The target is a calcium-binding protein from Cyanophyceae, with the sequence: MAIYSGTSGSDVLYGSSFNDSIYGFGGSDSLYGFGGGDYLDGYGGGTEYDDLFGGTGSDTFVLGDSVFGVSYLGLGYATIKDWNASEDYIQVFNGFGQYRLSYEYWEGSSLLDTAIYYNNDLIGVVQDTTNVSISRDFLFV

The starting binder is a nanobody of 115 residues: QLQLVESGGGLVQAGGSMRLSCAASRNVEMLRVGWHRQAPGKQRELVAKILRDYTDYADSVKGRFTISRDNTKNTVYLQMNSLKVEDTAVYYCAALVSTDTPAYWGQGTQVTVSS

Modelled complex:
Amino acid sequence: MAIYSGTSGSDVLYGSSFNDSIYGFGGSDSLYGFGGGDYLDGYGGGTEYDDLFGGTGSDTFVLGDSVFGVSYLGLGYATIKDWNASEDYIQVFNGFGQYRLSYEYWEGSSLLDTAIYYNNDLIGVVQDTTNVSISRDFLFV
Amino acid sequence: QLQLVESGGGLVQAGGSMRLSCAASRNVEMLRVGWHRQAPGKQRELVAKILRDYTDYADSVKGRFTISRDNTKNTVYLQMNSLKVEDTAVYYCAALVSTDTPAYWGQGTQVTVSS
């Protein structure tokens, strides 16, 4: 298990075959978890467009935390590129606003995506799938 | 383990200034650190946050509060200027360790702003 950290600029970060924690920080980043159960957190503040690839294993894609609150408020958002509904999770902040899923086209192929809104603010896109459920897949922190 | 101890609170007149300190038991440069506050009868709210060189503020304190960090002292500061009675609250320092899902919280320090 290891910790991988980016810079304030756009980075491409590669994990390992083990459980990793990957932090993109600032800029629009690409995070690759590969094997193991990984924690992928692209957000470092400001307007960012991060790509999150969990890989194999039970991965956690981070759209918020208990210290910083909701990530990607405003224009930016994270794209979850390889969602696996049977084992992956989305971590969100348990704030006073409401999370809403909408099936829309945002990324990739002509398949519908699952857009994740906090109130009316787009914070994340799960690419090319509608198999996302708040009750099953969200980890509220 | 991470321990956080807040200090610097007290009584201050409206319009005045105060600096809070959050002393950490280890370096926190690579951790998400936030100052939260809880006024009587209200829910806890984030007022300022810092990670490396990134800082941000709640709208209610923007332009009046400044968060900063001194890595040689493992200390995060909250400089509060132009204080208002509405800023009266218990102020908490919190940090999130990258491999640990639960956040670490200090015990809090009371700030009371009198008119």

The site combines target strands, carrying Y23, Y39 and D41, with loops carrying F25, Y43 to G46, and D65 to F68. It offers aromatic surfaces, acidic side chains and exposed backbone. The nanobody meets it with its three binding loops, CDR1 to CDR3, and part of its framework. Numbering runs sequentially along each chain and follows no antibody scheme.

All structures here are computational predictions, and each outcome is a computed assessment of the interface, not a measurement. Each step is made from and compared with the reference, the best design so far.

The first step combines R32L, Y54H and A94V in the binder, and scores far below the starting design. In the reference, R32 forms salt bridges with target D41 and D65, hydrogen bonds to the Y43 backbone and rests against F68. Binder Y54 lies over target G44, G45 and F68, while binder A94 meets target V67. The variant cannot be placed reliably. Losing the charge pairs is a plausible cause, but the three changes are not separated.

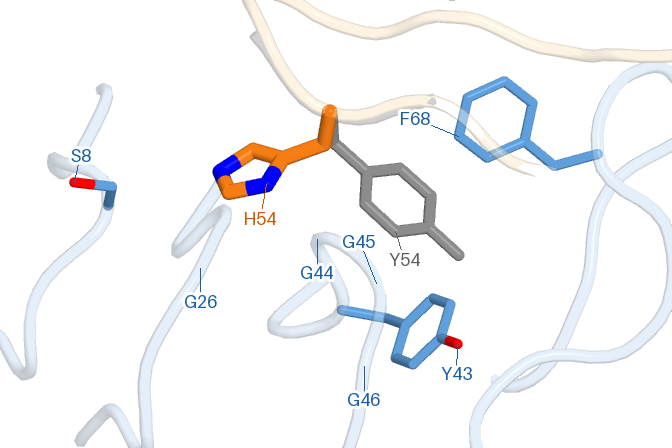
Y54H is overlaid on the reference pose near target G44, G45 and F68, with the old side chain gray, the new one orange and target residues blue. Only one of the repeated predictions is pictured each time, with dashes for its possible hydrogen bonds; the discussion ignores those that don't recur across predictions.

R32Y, made alone, scores far below the reference. Tyrosine can hydrogen bond and could lie against target F68, but it has no positive charge to offer D41 and D65. The prediction yields no dependable pose, so this explanation rests on the contacts arginine had.

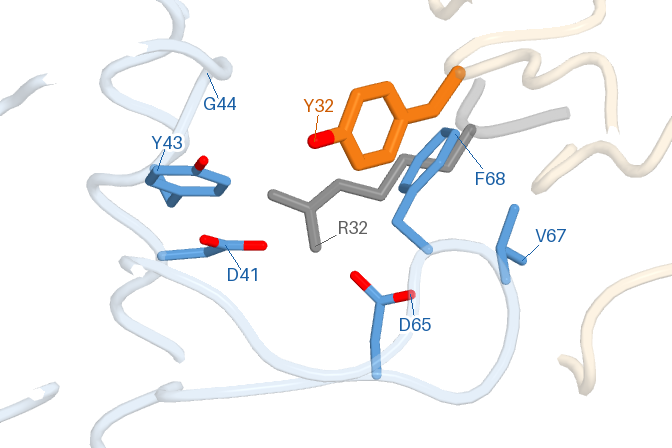
R32Y is shown with target D41, Y43, D65 and F68.

Next comes V33F, which scores below the reference. Binder V33 only grazes target V67 and F68, and the phenylalanine variant has no trustworthy placement. A large ring might disturb the neighboring binder R32, though the contacts do not establish this.

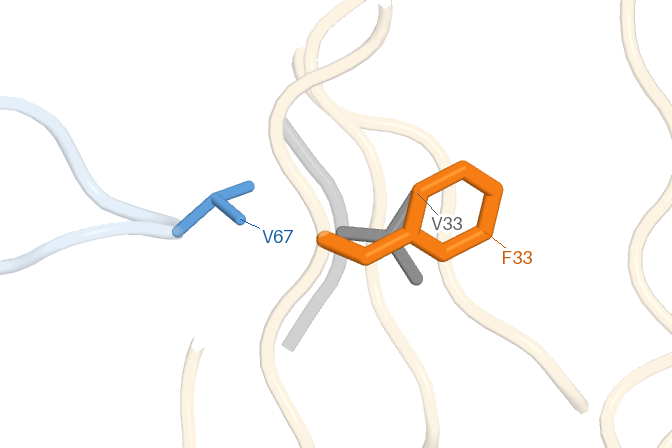
V33F is shown beside target V67.

With G34N, the design scores far below the reference. Binder G34 sits at the edge of contact with target V67. Glycine has no side chain, so asparagine may demand room that is unavailable, but the new pose is too uncertain to confirm crowding.

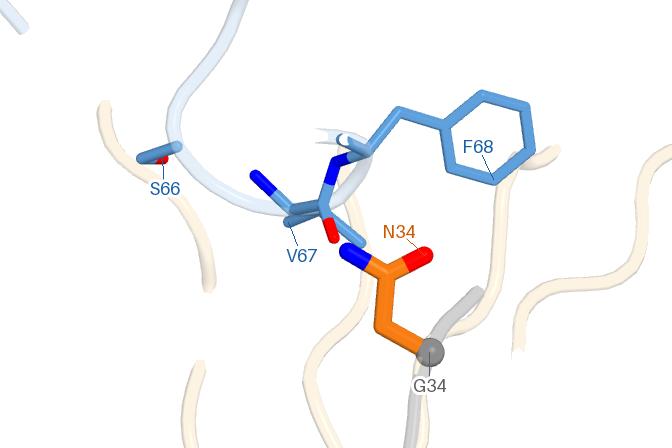
G34N is overlaid on the reference pose near target S66, V67 and F68.

R32I scores far below the reference. Isoleucine is hydrophobic and branches close to the backbone, and it can reproduce neither arginine's salt bridges nor its hydrogen bond to target Y43. No reliable complex emerges. As with tyrosine, the likely lesson is that nonpolar surface cannot replace a charge facing two aspartates.

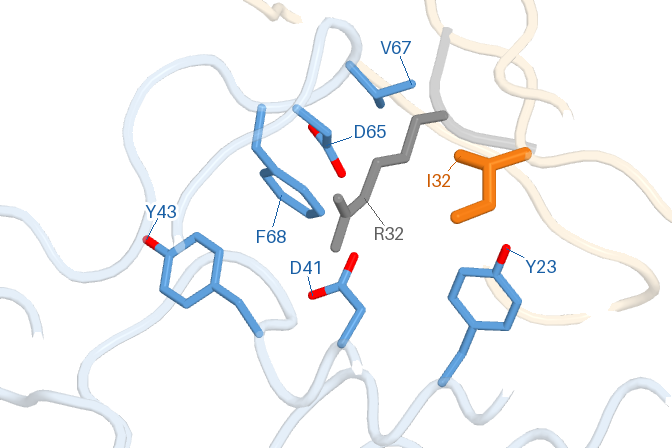
R32I is shown among target D41, Y43, D65 and F68.

The pair G34E and L96Y scores far below the reference. Binder L96 ordinarily lies against target D65 and V67, and binder G34 also approaches V67. Both changes add bulk here, and glutamate brings a negative charge toward an acidic region. Either could be responsible, and the variant's placement is unresolved.

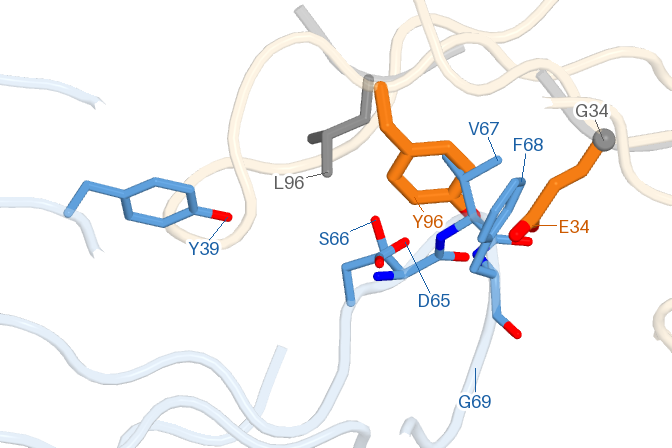
L96Y and G34E are overlaid on the reference pose near target D65, V67 and F68.

The next step makes S98L and T101R in CDR3, and scores far above the reference. Binder S98 only brushes target S21 and Y23, and T101 has no consistent partner. Afterward, L98 nestles against target Y23 and F25, and its backbone hydrogen bonds to Y23. Binder R101 hydrogen bonds to target S21 and lies against Y39. The longer side chains appear to reach aromatic surface that the short ones leave unused, although their shares of the gain are unknown. Both changes enter the new reference.

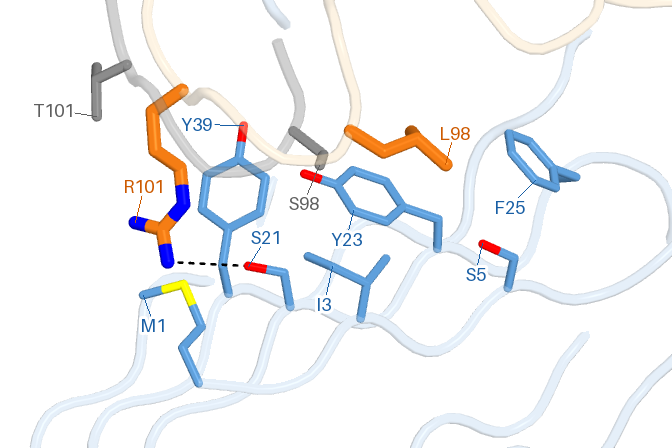
S98L and T101R are shown with target S21, Y23, F25 and Y39.

V33I together with R101V scores below this reference. I33 skims target V67 and F68 just as valine does, whereas V101 loses arginine's contacts with target S21 and Y39. Shorter reach at position 101 is the visible explanation, but a cost from I33 cannot be excluded.

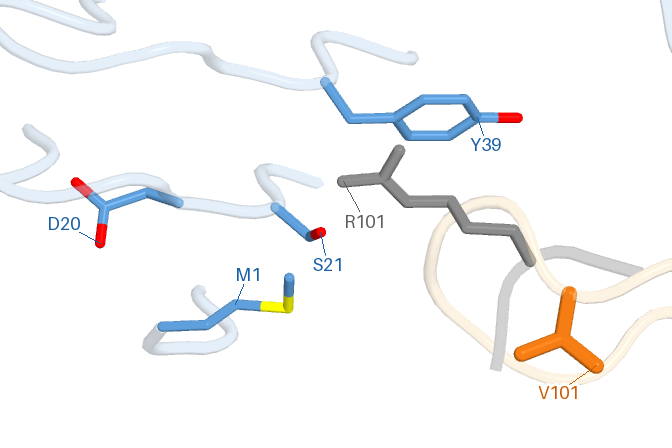
R101V is shown with target S21 and Y39.

On its own, V97G scores far below the reference. Binder V97 has no persistent target contact, and the variant has no reliable pose, so contacts do not explain the result. Valine may support the shape of CDR3 between L96 and L98, which a flexible glycine could loosen.

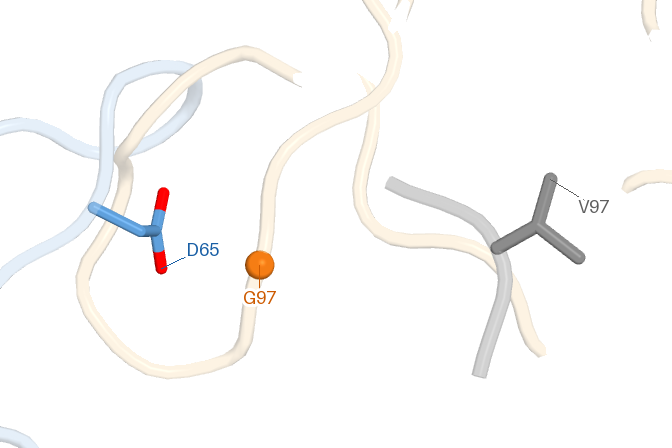
V97G is overlaid on the reference pose near target D65.

Combining V33I with A103Q gives a design that scores below the reference. I33 again makes only marginal contact. Q103 hydrogen bonds to target S66, which alanine scarcely reaches. Elsewhere, binder Y54 gains a hydrogen bond to target Y43, while binder R52 loses its bond to the backbone of target G6. New hydrogen bonds therefore do not guarantee a better design, and neither change can be singled out.

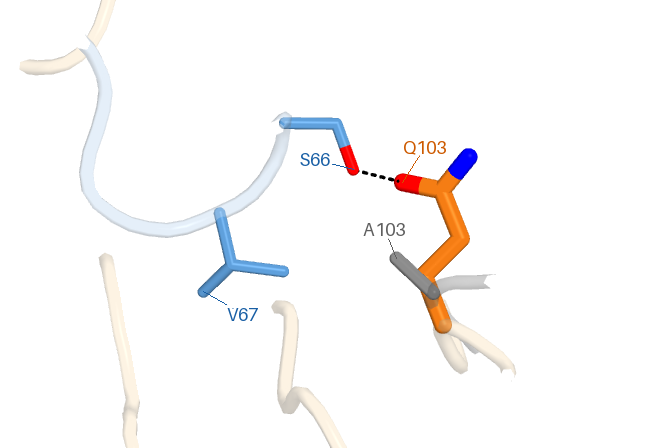
A103Q is shown beside target S66 and V67.

In CDR2, I50E with Y54N scores far below the reference. Binder Y54 covers target G45, G46 and F68 in the reference and hydrogen bonds to the G46 backbone, while binder I50 just reaches F68. A flat ring suits a glycine-rich loop, whose backbone is easily approached. Asparagine offers less surface and glutamate may unsettle the binder's own packing, but without a credible new pose both ideas remain inferences.

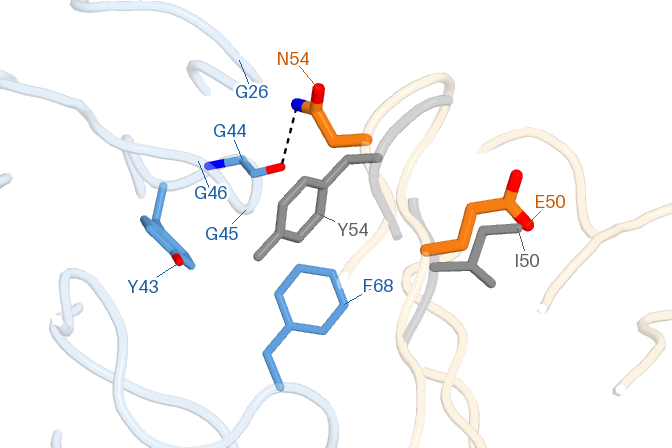
Y54N and I50E are shown with target G45, G46 and F68.

The single change T99G scores above the reference. Threonine's contact with target I3 disappears, and the backbone hydrogen bond to target Y23 passes from binder L98 to G99. Glycine allows backbone angles that threonine disfavors, which may let the loop settle more comfortably against Y23. G99 is carried forward.

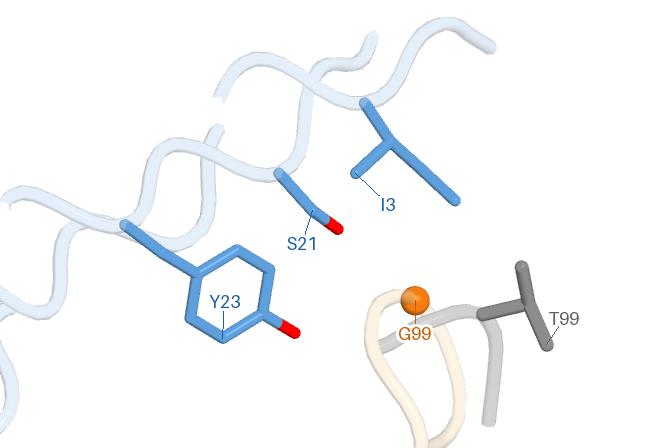
T99G is shown with target I3, S21 and Y23.

Together, L31H, L51V and P102E score above the reference. Binder positions 31 and 102 have no stable target contact before or after. V51 keeps leucine's contacts with target F25 and F68 but gives up G44, and binder R101 loses its hydrogen bond to target S21. These contacts do not account for the gain, and no one change can take the credit. All three join the reference.

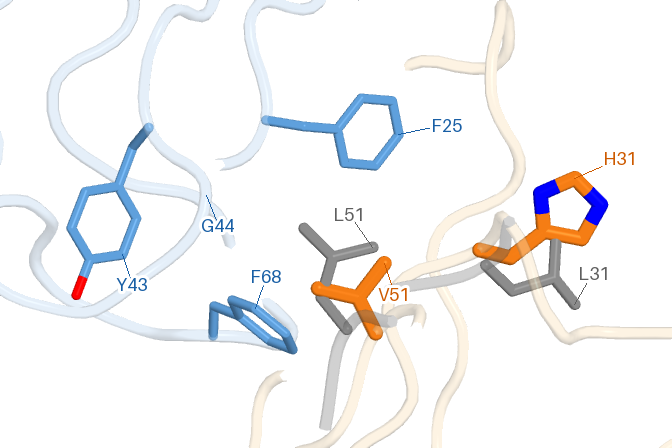
L51V and L31H are shown with target F25, G44 and F68.

A step with V33I, K49W and R52L scores far below the reference. I33 remains peripheral, and W49 rests on target F68 as lysine does. L52 retains contact with target T7 and F25 and adds S8, but lacks arginine's hydrogen bond to the G6 backbone. CDR1 also rearranges: binder R32 loses its salt bridge to target D65 and its bond to Y43, and now meets Y23 and F25. Binder H31 replaces M30 against target F25. The cost may thus arise partly at R32, which is itself unchanged.

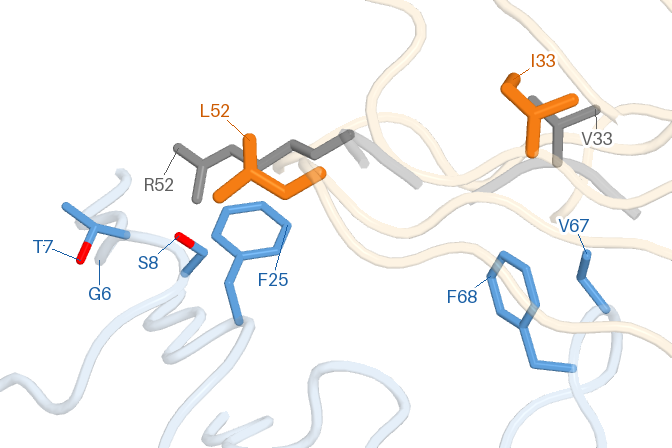
R52L and V33I are shown with target G6, T7, S8, F25 and F68.

With R32F, R52Q and R101G, the design scores far below the reference. F32 lies among target Y23, F25 and F68 but forms none of arginine's polar bonds, and G101 leaves target Y39 behind. Q52 preserves the contacts with target G6, T7 and F25 and adds a hydrogen bond to the S8 backbone. Binder Y54 also gains one to the backbone of target G45. These additions apparently fail to offset the losses, in keeping with the single changes at position 32.

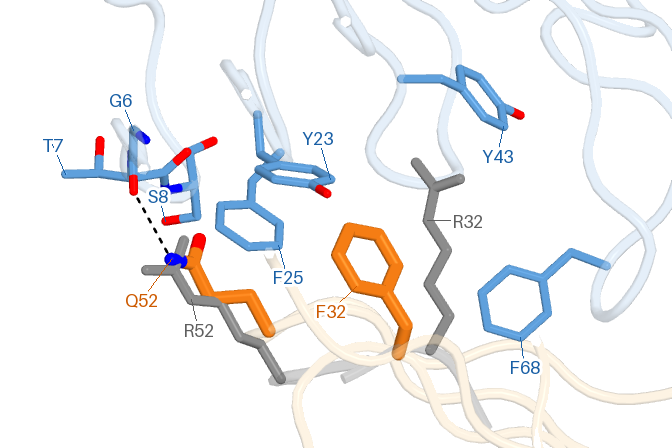
R32F and R52Q are shown with target G6, S8, Y23, F25 and F68.

R32S paired with D100E scores far below the reference. S32 keeps only the contact with target F68, while position 100 grazes target Y23 with either acid. Binder H31 and L98 pick up contacts, and M30, H36 and Y54 lose some. The missing salt bridges and hydrogen bond of R32 are again the likeliest cause, although D100E is not tested separately.

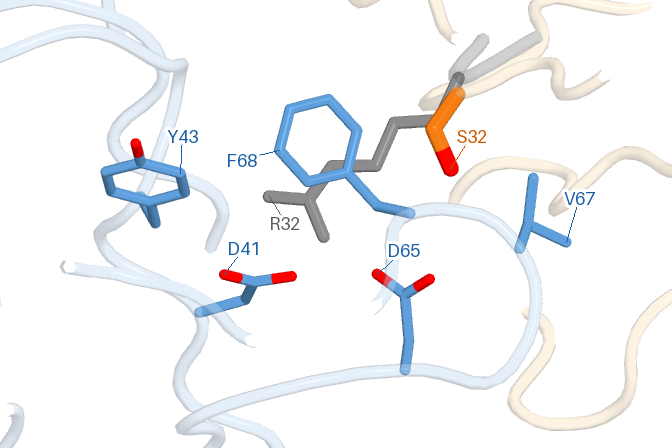
R32S is shown with target D41, Y43, D65 and F68.

The best design overall carries L31H, L51V, S98L, T99G, T101R and P102E. It scores far above the start, and its interface is predicted with confidence.

Its sequence is: QLQLVESGGGLVQAGGSMRLSCAASRNVEMHRVGWHRQAPGKQRELVAKIVRDYTDYADSVKGRFTISRDNTKNTVYLQMNSLKVEDTAVYYCAALVLGDREAYWGQGTQVTVSS

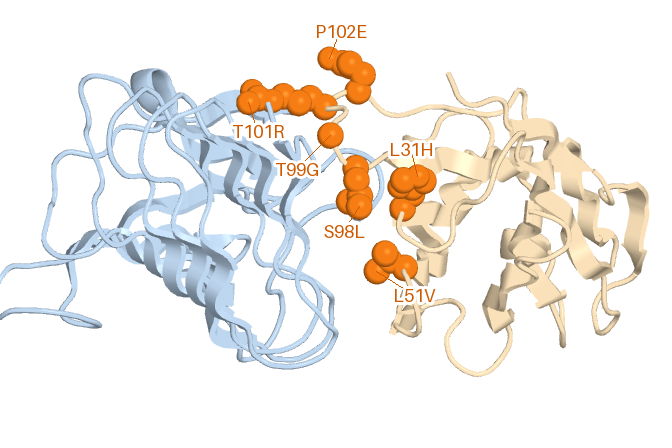
The final complex is shown with the target pale blue, the binder pale orange and the side chains that differ from the start as orange spheres.

Against this target, the predictions favor an arginine at binder position 32, paired with target D41 and D65 and surrounded by nonpolar contacts. Binder L46, K49 and V51 gather around target F68, and binder H36, A94 and L96 around target V67. Tyrosine at 54 covers the target's glycine-rich loop, and a hydrogen bond donor at 52 reaches the backbone of target G6, though both positions are varied only alongside others. In CDR3, the favored combination is a hydrophobic leucine at 98, a flexible glycine at 99 and a long arginine at 101, which together engage target Y23, F25 and Y39.

The predictions disfavor uncharged replacements for binder R32, larger side chains at 33 and 34, and glycine at 97. The last three positions make little or no contact with the target, so a residue that looks idle at the interface is not necessarily free to change.